# Designing a minibinder against TraD

The target is the conjugal transfer protein TraD, possibly represented here by a single domain. The site is mostly helical, with hydrophobic side chains set among charged ones.

Target sequence: MRKVRDYDAELRALNDKARALKAKKVQQLGELVTSTGADALDPDTLAGALLAATESANADEREAWRVKGAAFFQGRGRKASRRAGGNTQGGHETGAGETPR

Starting binder, 82 residues: DDSDSDLWDDALEFAKEMYDLLEGILADLEDDDDDEEVEERKKRLRALLKIIKEIIEVLENPSYEDKNKAFDMLFKIAEKLN

Structure prediction before any mutation:
């Protein structure tokens, strides 16, 4: 016996989930700003620092920033959440023993 | 899975739900006659399904940059469905 689908209702639910998911990402980024103390910067200064980071083509510099950020969040719930489903630390490879999900 | 830490899992579930919805719509259209307008709708749906499947594969990837690009693309597709 086949279920009757209401595609319009499913589209509305999907749109609600899209808004919630987008809001969740923005909220997580906002919490990153406050937890690092970056919200104490003048908004123009913060924007300038962020633009400098996004415009950087220096791979070594970007890796150094990544390492510093990871160390800052280590032991915090937010850092654990970055890779909660598939922790990718160098000493921990997941290719052979992939867990369900 | 029950916290903000599961953003990428939520995005993956969202992508799979979108795929299932569009696949159902396409299946219903496959029963229609060969109308040129219906064939164009099927073509667009098949193209979207291919893109969403690629997004799902990327969301299972460990690279943050690739996941972030796939995340943004999901909302562009959702926007076009309205």
């Amino acid at each position: 016996m086949r279920k009757v689908r209401d595609y319009d209702a499913e589209l509305r639910a999907l749109n609600d989930k899209a808004r919630a998911l987008k809001a969740k990402k923005v909220q997580q980024l906002g919490e990153l700003v406050t937890s690092t103390g970056a919200d104490a910067l003048d908004p123009d200064t913060l924007a300038g620092a962020l633009l400098a980071a996004t415009e950087s083509a220096n791979a070594d510099e970007r890796e150094a920033w990544r390492v510093k950020g990871a160390a800052f969040f280590q032991g915090r719930g937010r850092k654990a959440s970055r890779r909660a489903g598939g922790n990718t630390q160098g000493g921990h490879e997941t290719g052979a023993g992939e867990t369900p999900r | 899975d029950d916290s903000d830490s599961d953003l990428w899992d939520d995005a993956l579930e969202f992508a799979k739900e979108m795929y299932d919805l569009l696949e159902g719509i396409l299946a219903d259209l496959e029963d229609d006659d060969d109308d040129e307008e219906v064939e164009e709708r099927k073509k667009r749906l098949r193209a979207l399904l291919k893109i969403i499947k690629e997004i799902i594969e990327v969301l299972e990837n460990p690279s943050y940059e690739d996941k972030n690009k796939a995340f943004d693309m999901l909302f562009k597709i959702a926007e076009k469905l309205n």

The binder's helix 1 runs along the target from Tyr7 to Gln28, while its helix 3 meets the stretch from Leu11 to Lys25. All structures and binding changes here are computational predictions, not measurements.

Each variant changes the binder and is compared with the parent sequence, meaning the best design so far.

## 1. What does Ser5→Tyr + Tyr64→Asp + Phe75→Val do?

Predicted affinity is about unchanged, so the parent sequence stays. In helix 3, Val75 keeps the target's Lys22 but misses Ala18 and Leu21, which phenylalanine reaches. Binder Glu79 gains a salt bridge to Lys22, possibly compensating. Neither Tyr5 nor Asp64 holds a steady target contact.

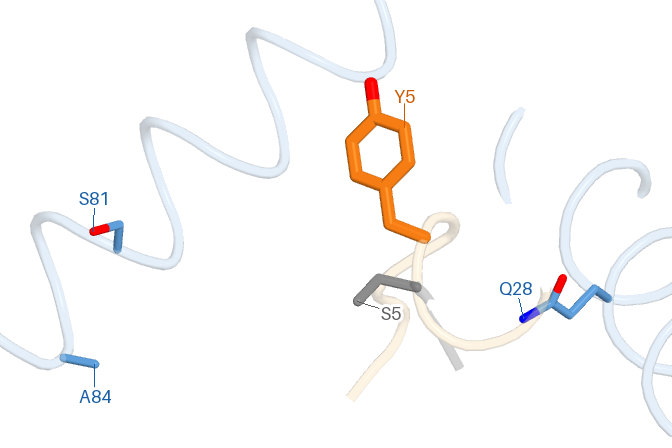
Ser5→Tyr near target Gln28, Ser81 and Ala84, with the old side chain gray, the new one orange and target residues blue. Only one of the repeated predictions is pictured each time, with dashes for its possible hydrogen bonds; the discussion ignores those that don't recur across predictions.

## 2. How does Leu7→Ser + Phe14→Trp fare?

Predicted affinity decreases sharply, and the pair is discarded. In the parent sequence, these helix 1 residues cover the target from Leu14 to Gln28, both touching its Leu21. Serine may remove needed packing, or tryptophan may crowd the surface, but the variant cannot be placed reliably enough to tell.

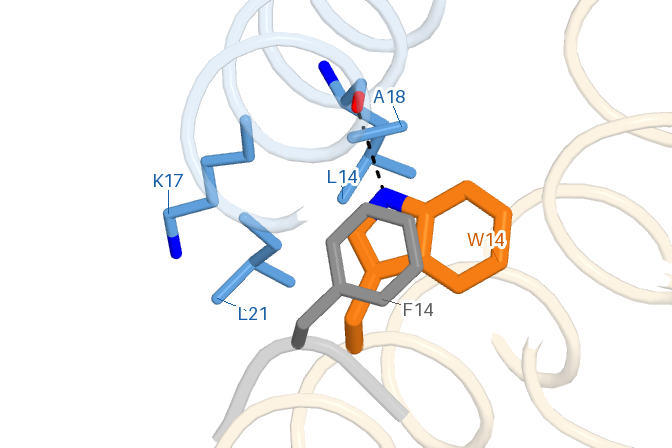
Phe14→Trp with target Leu14, Lys17, Ala18 and Leu21.

## 3. What follows from Phe75→Met?

Predicted affinity increases, and this variant becomes the parent sequence. Methionine lies against the same target residues as phenylalanine: Ala18, Leu21 and Lys22. Its flexible hydrophobic chain may fit them better than a rigid ring. The binder's terminal Asn82 also gains packing against target Asn15.

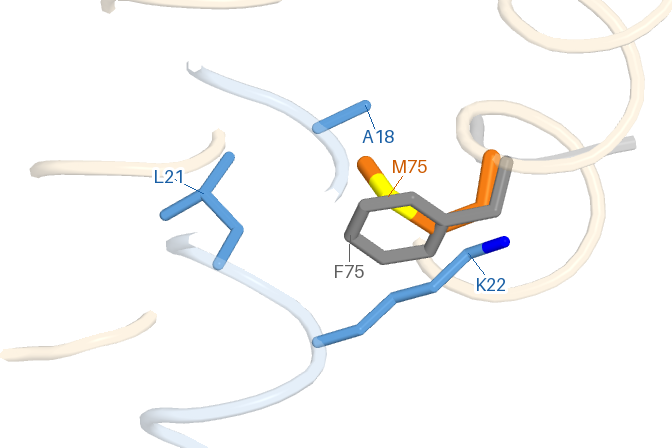
Phe75→Met with target Ala18, Leu21 and Lys22.

## 4. What about Met75→Ile?

Predicted affinity holds about level, and methionine stays. The shorter, branched isoleucine retains target Ala18 and Lys22 but loses Leu21, while binder Glu79 pairs with Lys22. The position appears to accept more than one aliphatic shape.

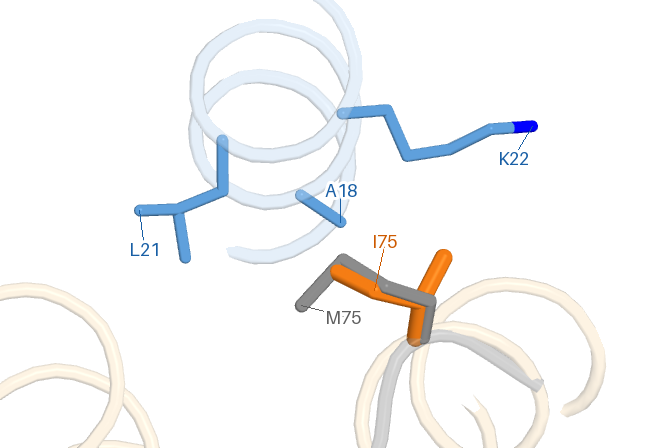
Met75→Ile with target Ala18, Leu21 and Lys22, the old binder superimposed on the new pose.

## 5. How does Asp20→Ser affect binding?

The change is expected to make little difference and is not kept. Asp20, in helix 1, forms a salt bridge with target Arg5 but also sits near the negative Glu10. Serine gives up both the attraction and the repulsion, which may roughly cancel.

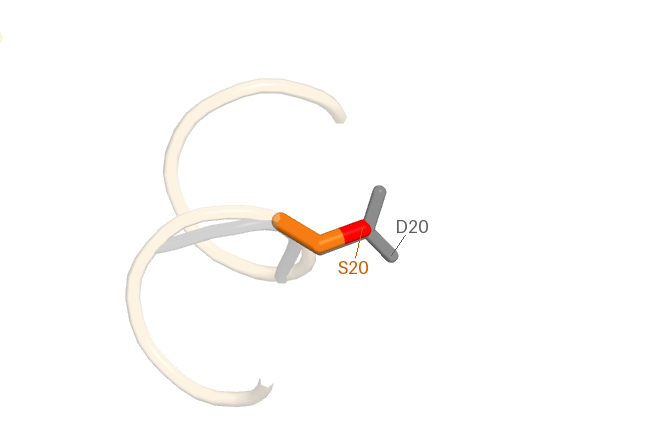
Asp20→Ser, with the old binder superimposed on the new pose and no target residue near enough to draw.

## 6. What happens with Asp20→Gly?

Predicted affinity barely moves, so aspartate remains. Like serine, glycine has no lasting contact with the target. Together, these variants suggest that the bridge to target Arg5 brings little net benefit.

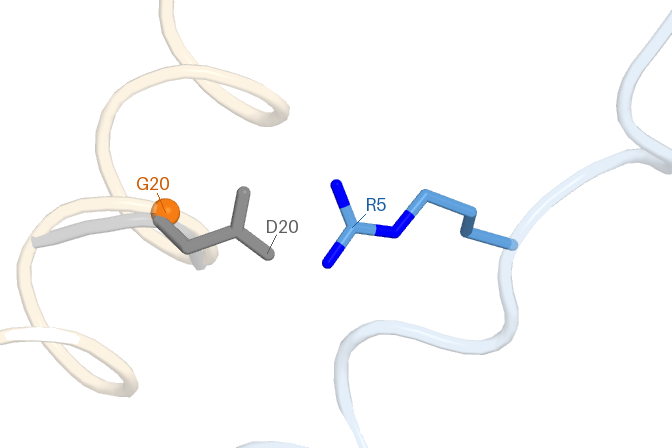
Asp20→Gly with target Arg5.

## 7. What is the effect of Glu17→Met?

Predicted affinity stays much the same, and the change is dropped. Methionine in helix 1 still rests against target Lys17 but cannot form glutamate's salt bridge. Retained packing, or a new bridge from binder Glu79 to target Lys22, may cover the loss.

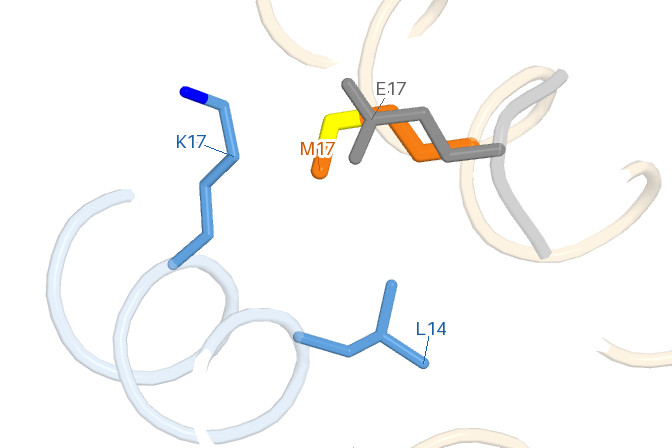
Glu17→Met with target Leu14 and Lys17.

## 8. How does Asp4→Asn + Phe14→Tyr + Asn82→Tyr compare?

The set is expected to be about neutral and is not adopted. Tyr14 preserves the ring's packing and adds a hydrogen bond to the backbone of target Leu14. At the binder's C-terminus, Tyr82 extends contact from target Asn15 to Leu11 and Arg12, while Asn4 loses a faint touch on Lys24. The contacts do not explain why the additions bring no gain.

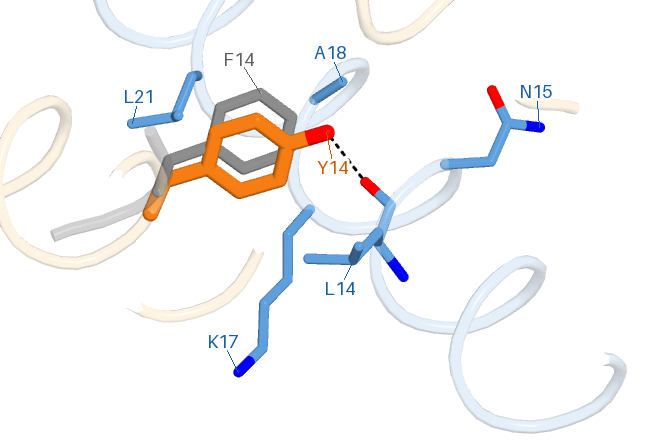
Phe14→Tyr with target Leu14, Asn15, Lys17, Ala18 and Leu21.

## 9. What does Asp1→Ser + Ser3→Phe do?

This pair is expected to help, and it enters the parent sequence. In the binder's N-terminal loop, Ser3 only grazes target Lys24, whereas Phe3 nestles against Gln28, Leu32 and Phe73. Binder Asp6 gains a salt bridge to Lys24 as Ser5 loses its hydrogen bonding there.

Position 1 has no steady contact before or after. Covering a new hydrophobic patch is thus a plausible explanation, though neither change is tested alone.

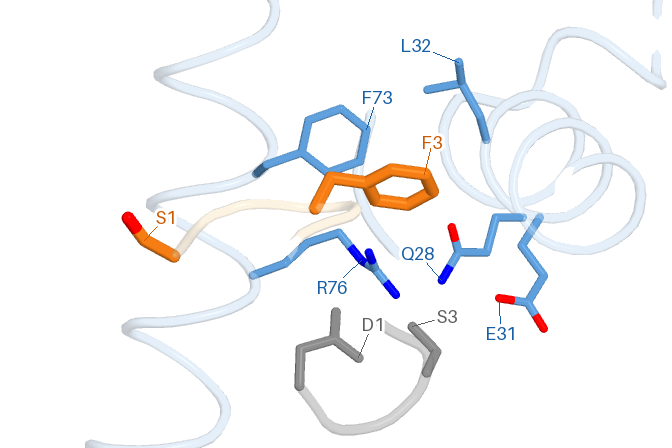
Ser3→Phe and Asp1→Ser with target Gln28, Glu31, Leu32, Phe73 and Arg76, the old binder superimposed on the new pose.

## 10. What comes of Leu7→Lys + Asp72→Asn?

Predicted affinity is essentially unchanged, and the parent sequence stands. Lys7 keeps leucine's packing on target Lys24 and Lys25 and reaches Gln28, perhaps because its long carbon chain can stand in for leucine. In helix 3, Asn72 replaces a salt bridge to Lys25 with a hydrogen bond, and Asn68 loses its own bond there.

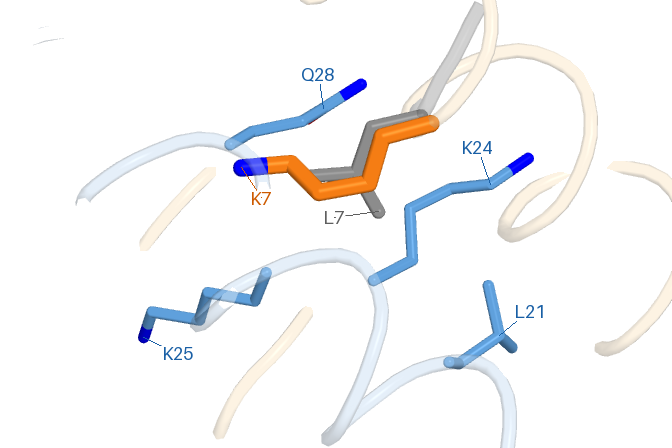
Leu7→Lys with target Leu21, Lys24, Lys25 and Gln28.

## 11. How does Leu7→Glu + Glu79→Gly fare?

The pair is expected to hurt greatly and is rejected. Despite its complementary charge, Glu7 forms no salt bridge with the target's lysines, and it keeps packing only on Lys25, losing Lys24. Binder Met75 also loses target Leu21. Glu79 has no steady contact in this parent sequence, but glycine could destabilize helix 3, so either change may be responsible.

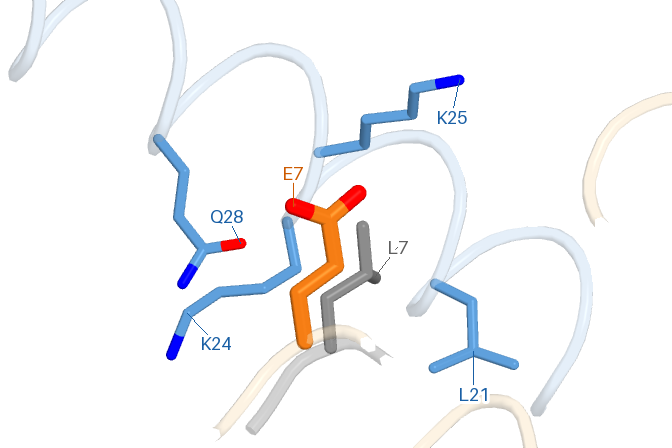
Leu7→Glu with target Leu21, Lys24, Lys25 and Gln28.

## 12. What is the effect of Leu21→Phe?

Predicted affinity remains similar, so leucine is retained. The larger ring in helix 1 keeps target Tyr7, Glu10 and Leu11 and adds Leu14. Binder Met18 meanwhile loses Leu14, suggesting that packing is merely redistributed.

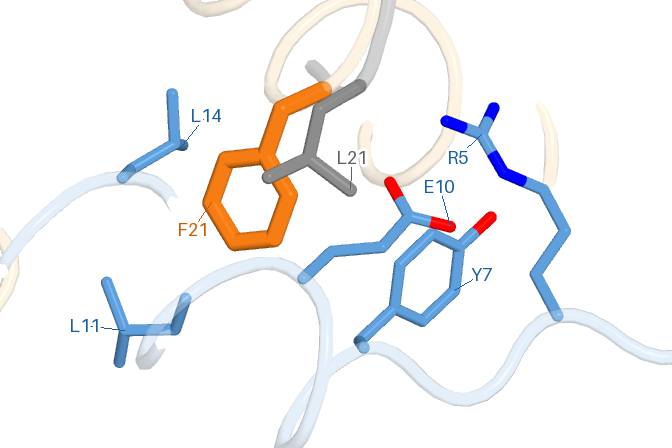
Leu21→Phe with target Arg5, Tyr7, Glu10, Leu11 and Leu14.

## 13. What happens with Ala11→Ile + Leu81→Val?

Little shift in affinity is predicted, and neither change is kept. Ile11 in helix 1 packs against target Leu21, which alanine only brushes, and Val81 in helix 3 preserves contact with target Leu11. Packing grows elsewhere too, but binder Asp6 and Asp20 lose their salt bridges, possibly offsetting it.

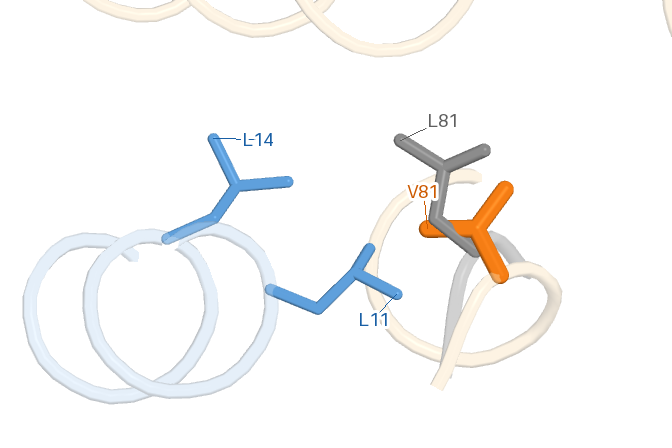
Leu81→Val with target Leu11 and Leu14.

## 14. How does Leu7→Phe + Phe71→Pro compare?

Predicted affinity decreases, and the variant is set aside. Phe7 adds target Leu21 to leucine's contacts, but Pro71 abandons the original ring's packing on Leu21 and Lys25. Binder Asn68 also loses its hydrogen bond to Lys25. Since proline can distort helix 3, it is the likelier cause, though its effect is not isolated.

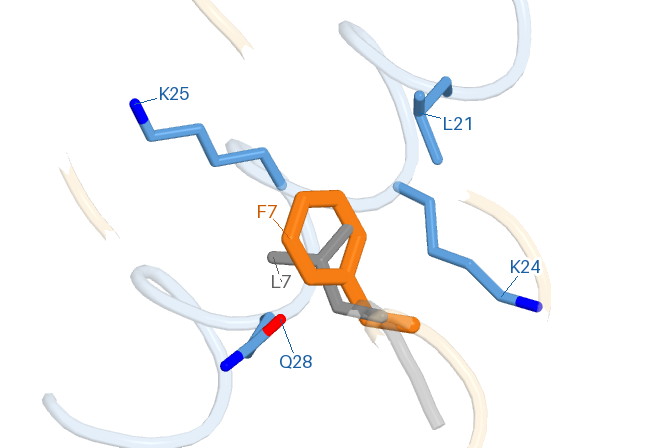
Leu7→Phe with target Leu21, Lys24, Lys25 and Gln28.

## 15. What follows from Asp4→His?

The expected effect is negligible, and the parent sequence stays. Aspartate in the N-terminal loop scarcely meets target Gln28, while histidine hydrogen-bonds to it and packs against both Gln28 and Leu29. Why this earns nothing is unclear from the contacts.

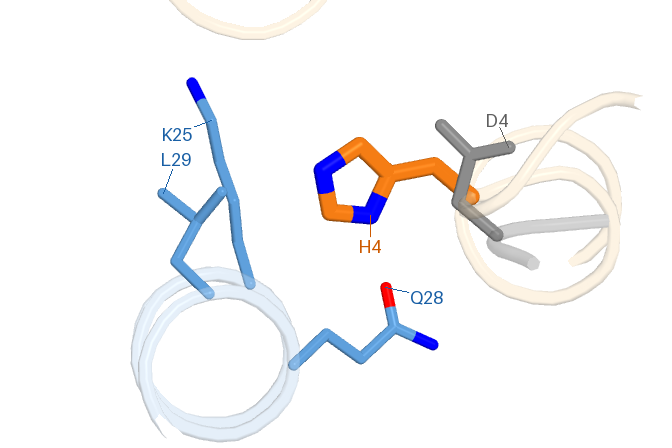
Asp4→His with target Lys25, Gln28 and Leu29.

## 16. What does Gly24→Gln do?

Predicted affinity hardly changes, and glycine stays. In helix 1, Gly24 makes a backbone hydrogen bond to target Tyr7, which glutamine only skims. The bridge from binder Asp20 to target Arg5 also disappears, so neither interaction seems essential.

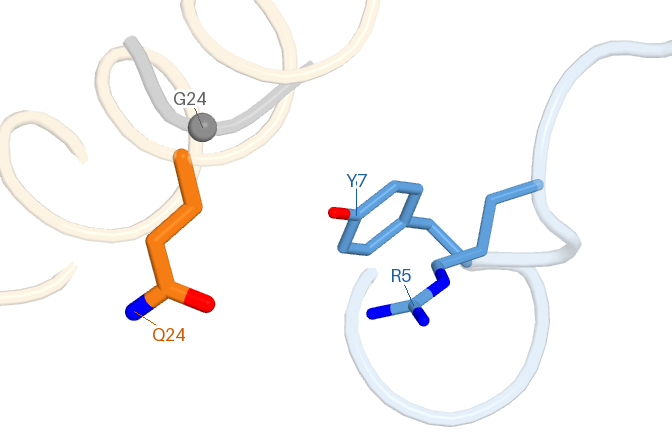
Gly24→Gln with target Arg5 and Tyr7.

## 17. What comes of Asp6→Glu + Ile25→Phe + Ala78→Val?

This combination is expected to hurt and is not carried forward. In helix 1, Glu6 keeps the bridge to target Lys24 but loses a hydrogen bond to Gln28, while Phe25 reaches Leu11 as well as Tyr7. In helix 3, Val78 makes firmer contact with target Asn15 and Ala18.

However, binder Leu21 shifts from target Tyr7 toward Leu14, and binder Asp20 loses its salt bridge. The added bulk may disturb the fit, but no single change can be blamed.

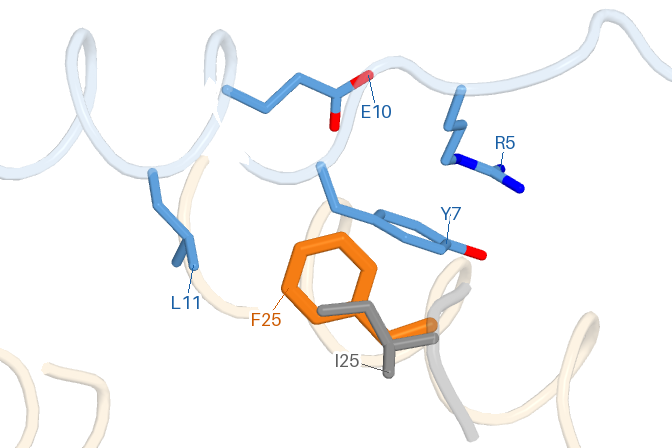
Ile25→Phe with target Arg5, Tyr7, Glu10 and Leu11.

## 18. How does Asp4→Leu + Asp10→Glu + Pro62→Gly fare?

Predicted affinity increases, and all three changes are kept. Leu4 packs against target Gln28, which aspartate hardly reaches. In helix 1, the longer Glu10 maintains the salt bridge to target Lys24 and adds packing there, while binder Asp6 loses its bridge. Loop position 62 has no steady target contact either way. Closer packing may explain the gain, but the credit cannot be divided.

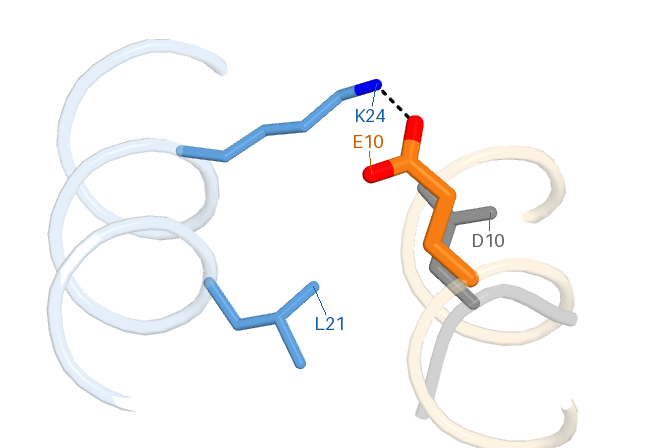
Asp10→Glu with target Leu21 and Lys24.

## What the predictions favor against TraD

The best design carries Asp1→Ser + Ser3→Phe + Asp4→Leu + Asp10→Glu + Pro62→Gly + Phe75→Met. Its predicted affinity is far higher than the starting binder's, and its interface is modelled with confidence.

Final sequence: SDFLSDLWDEALEFAKEMYDLLEGILADLEDDDDDEEVEERKKRLRALLKIIKEIIEVLENGSYEDKNKAFDMLMKIAEKLN

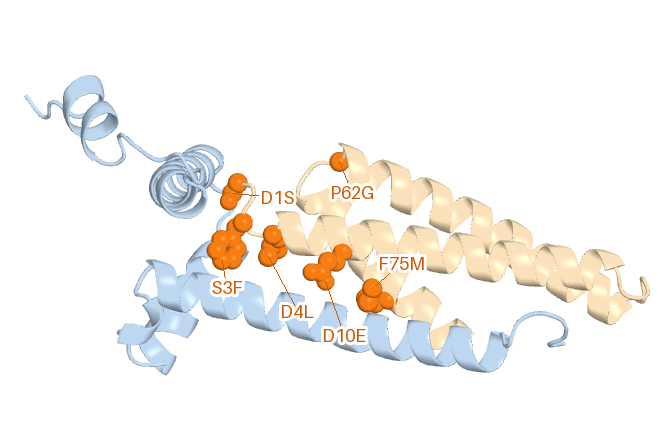
The final complex, with the target pale blue, the binder pale orange and side chains that differ from the start as orange spheres.

The predictions favor hydrophobic coverage along the target's helical face. Binder Leu21 and Ile25 cover the Tyr7 end, while Phe14, Phe71 and Met75 surround target Leu21. Position 75 suits an aliphatic chain, with methionine the only individually demonstrated gain in the model. An aromatic residue at binder position 3 extends coverage to target Leu32 and Phe73, with Leu4 alongside on Gln28.

The target's lysines appear to want packing as well as charge pairing. Binder Glu10 supplies both at Lys24, and position 7 seems best served by leucine or another chain with a long nonpolar stretch. The salt bridges from binder positions 17 and 20 look dispensable.

The predictions argue for caution with serine or glutamate at binder position 7, tryptophan at 14, proline or glycine within helix 3, and several enlargements at once, although each of these comes from a combined variant. Extra contacts alone often leave predicted affinity where it is.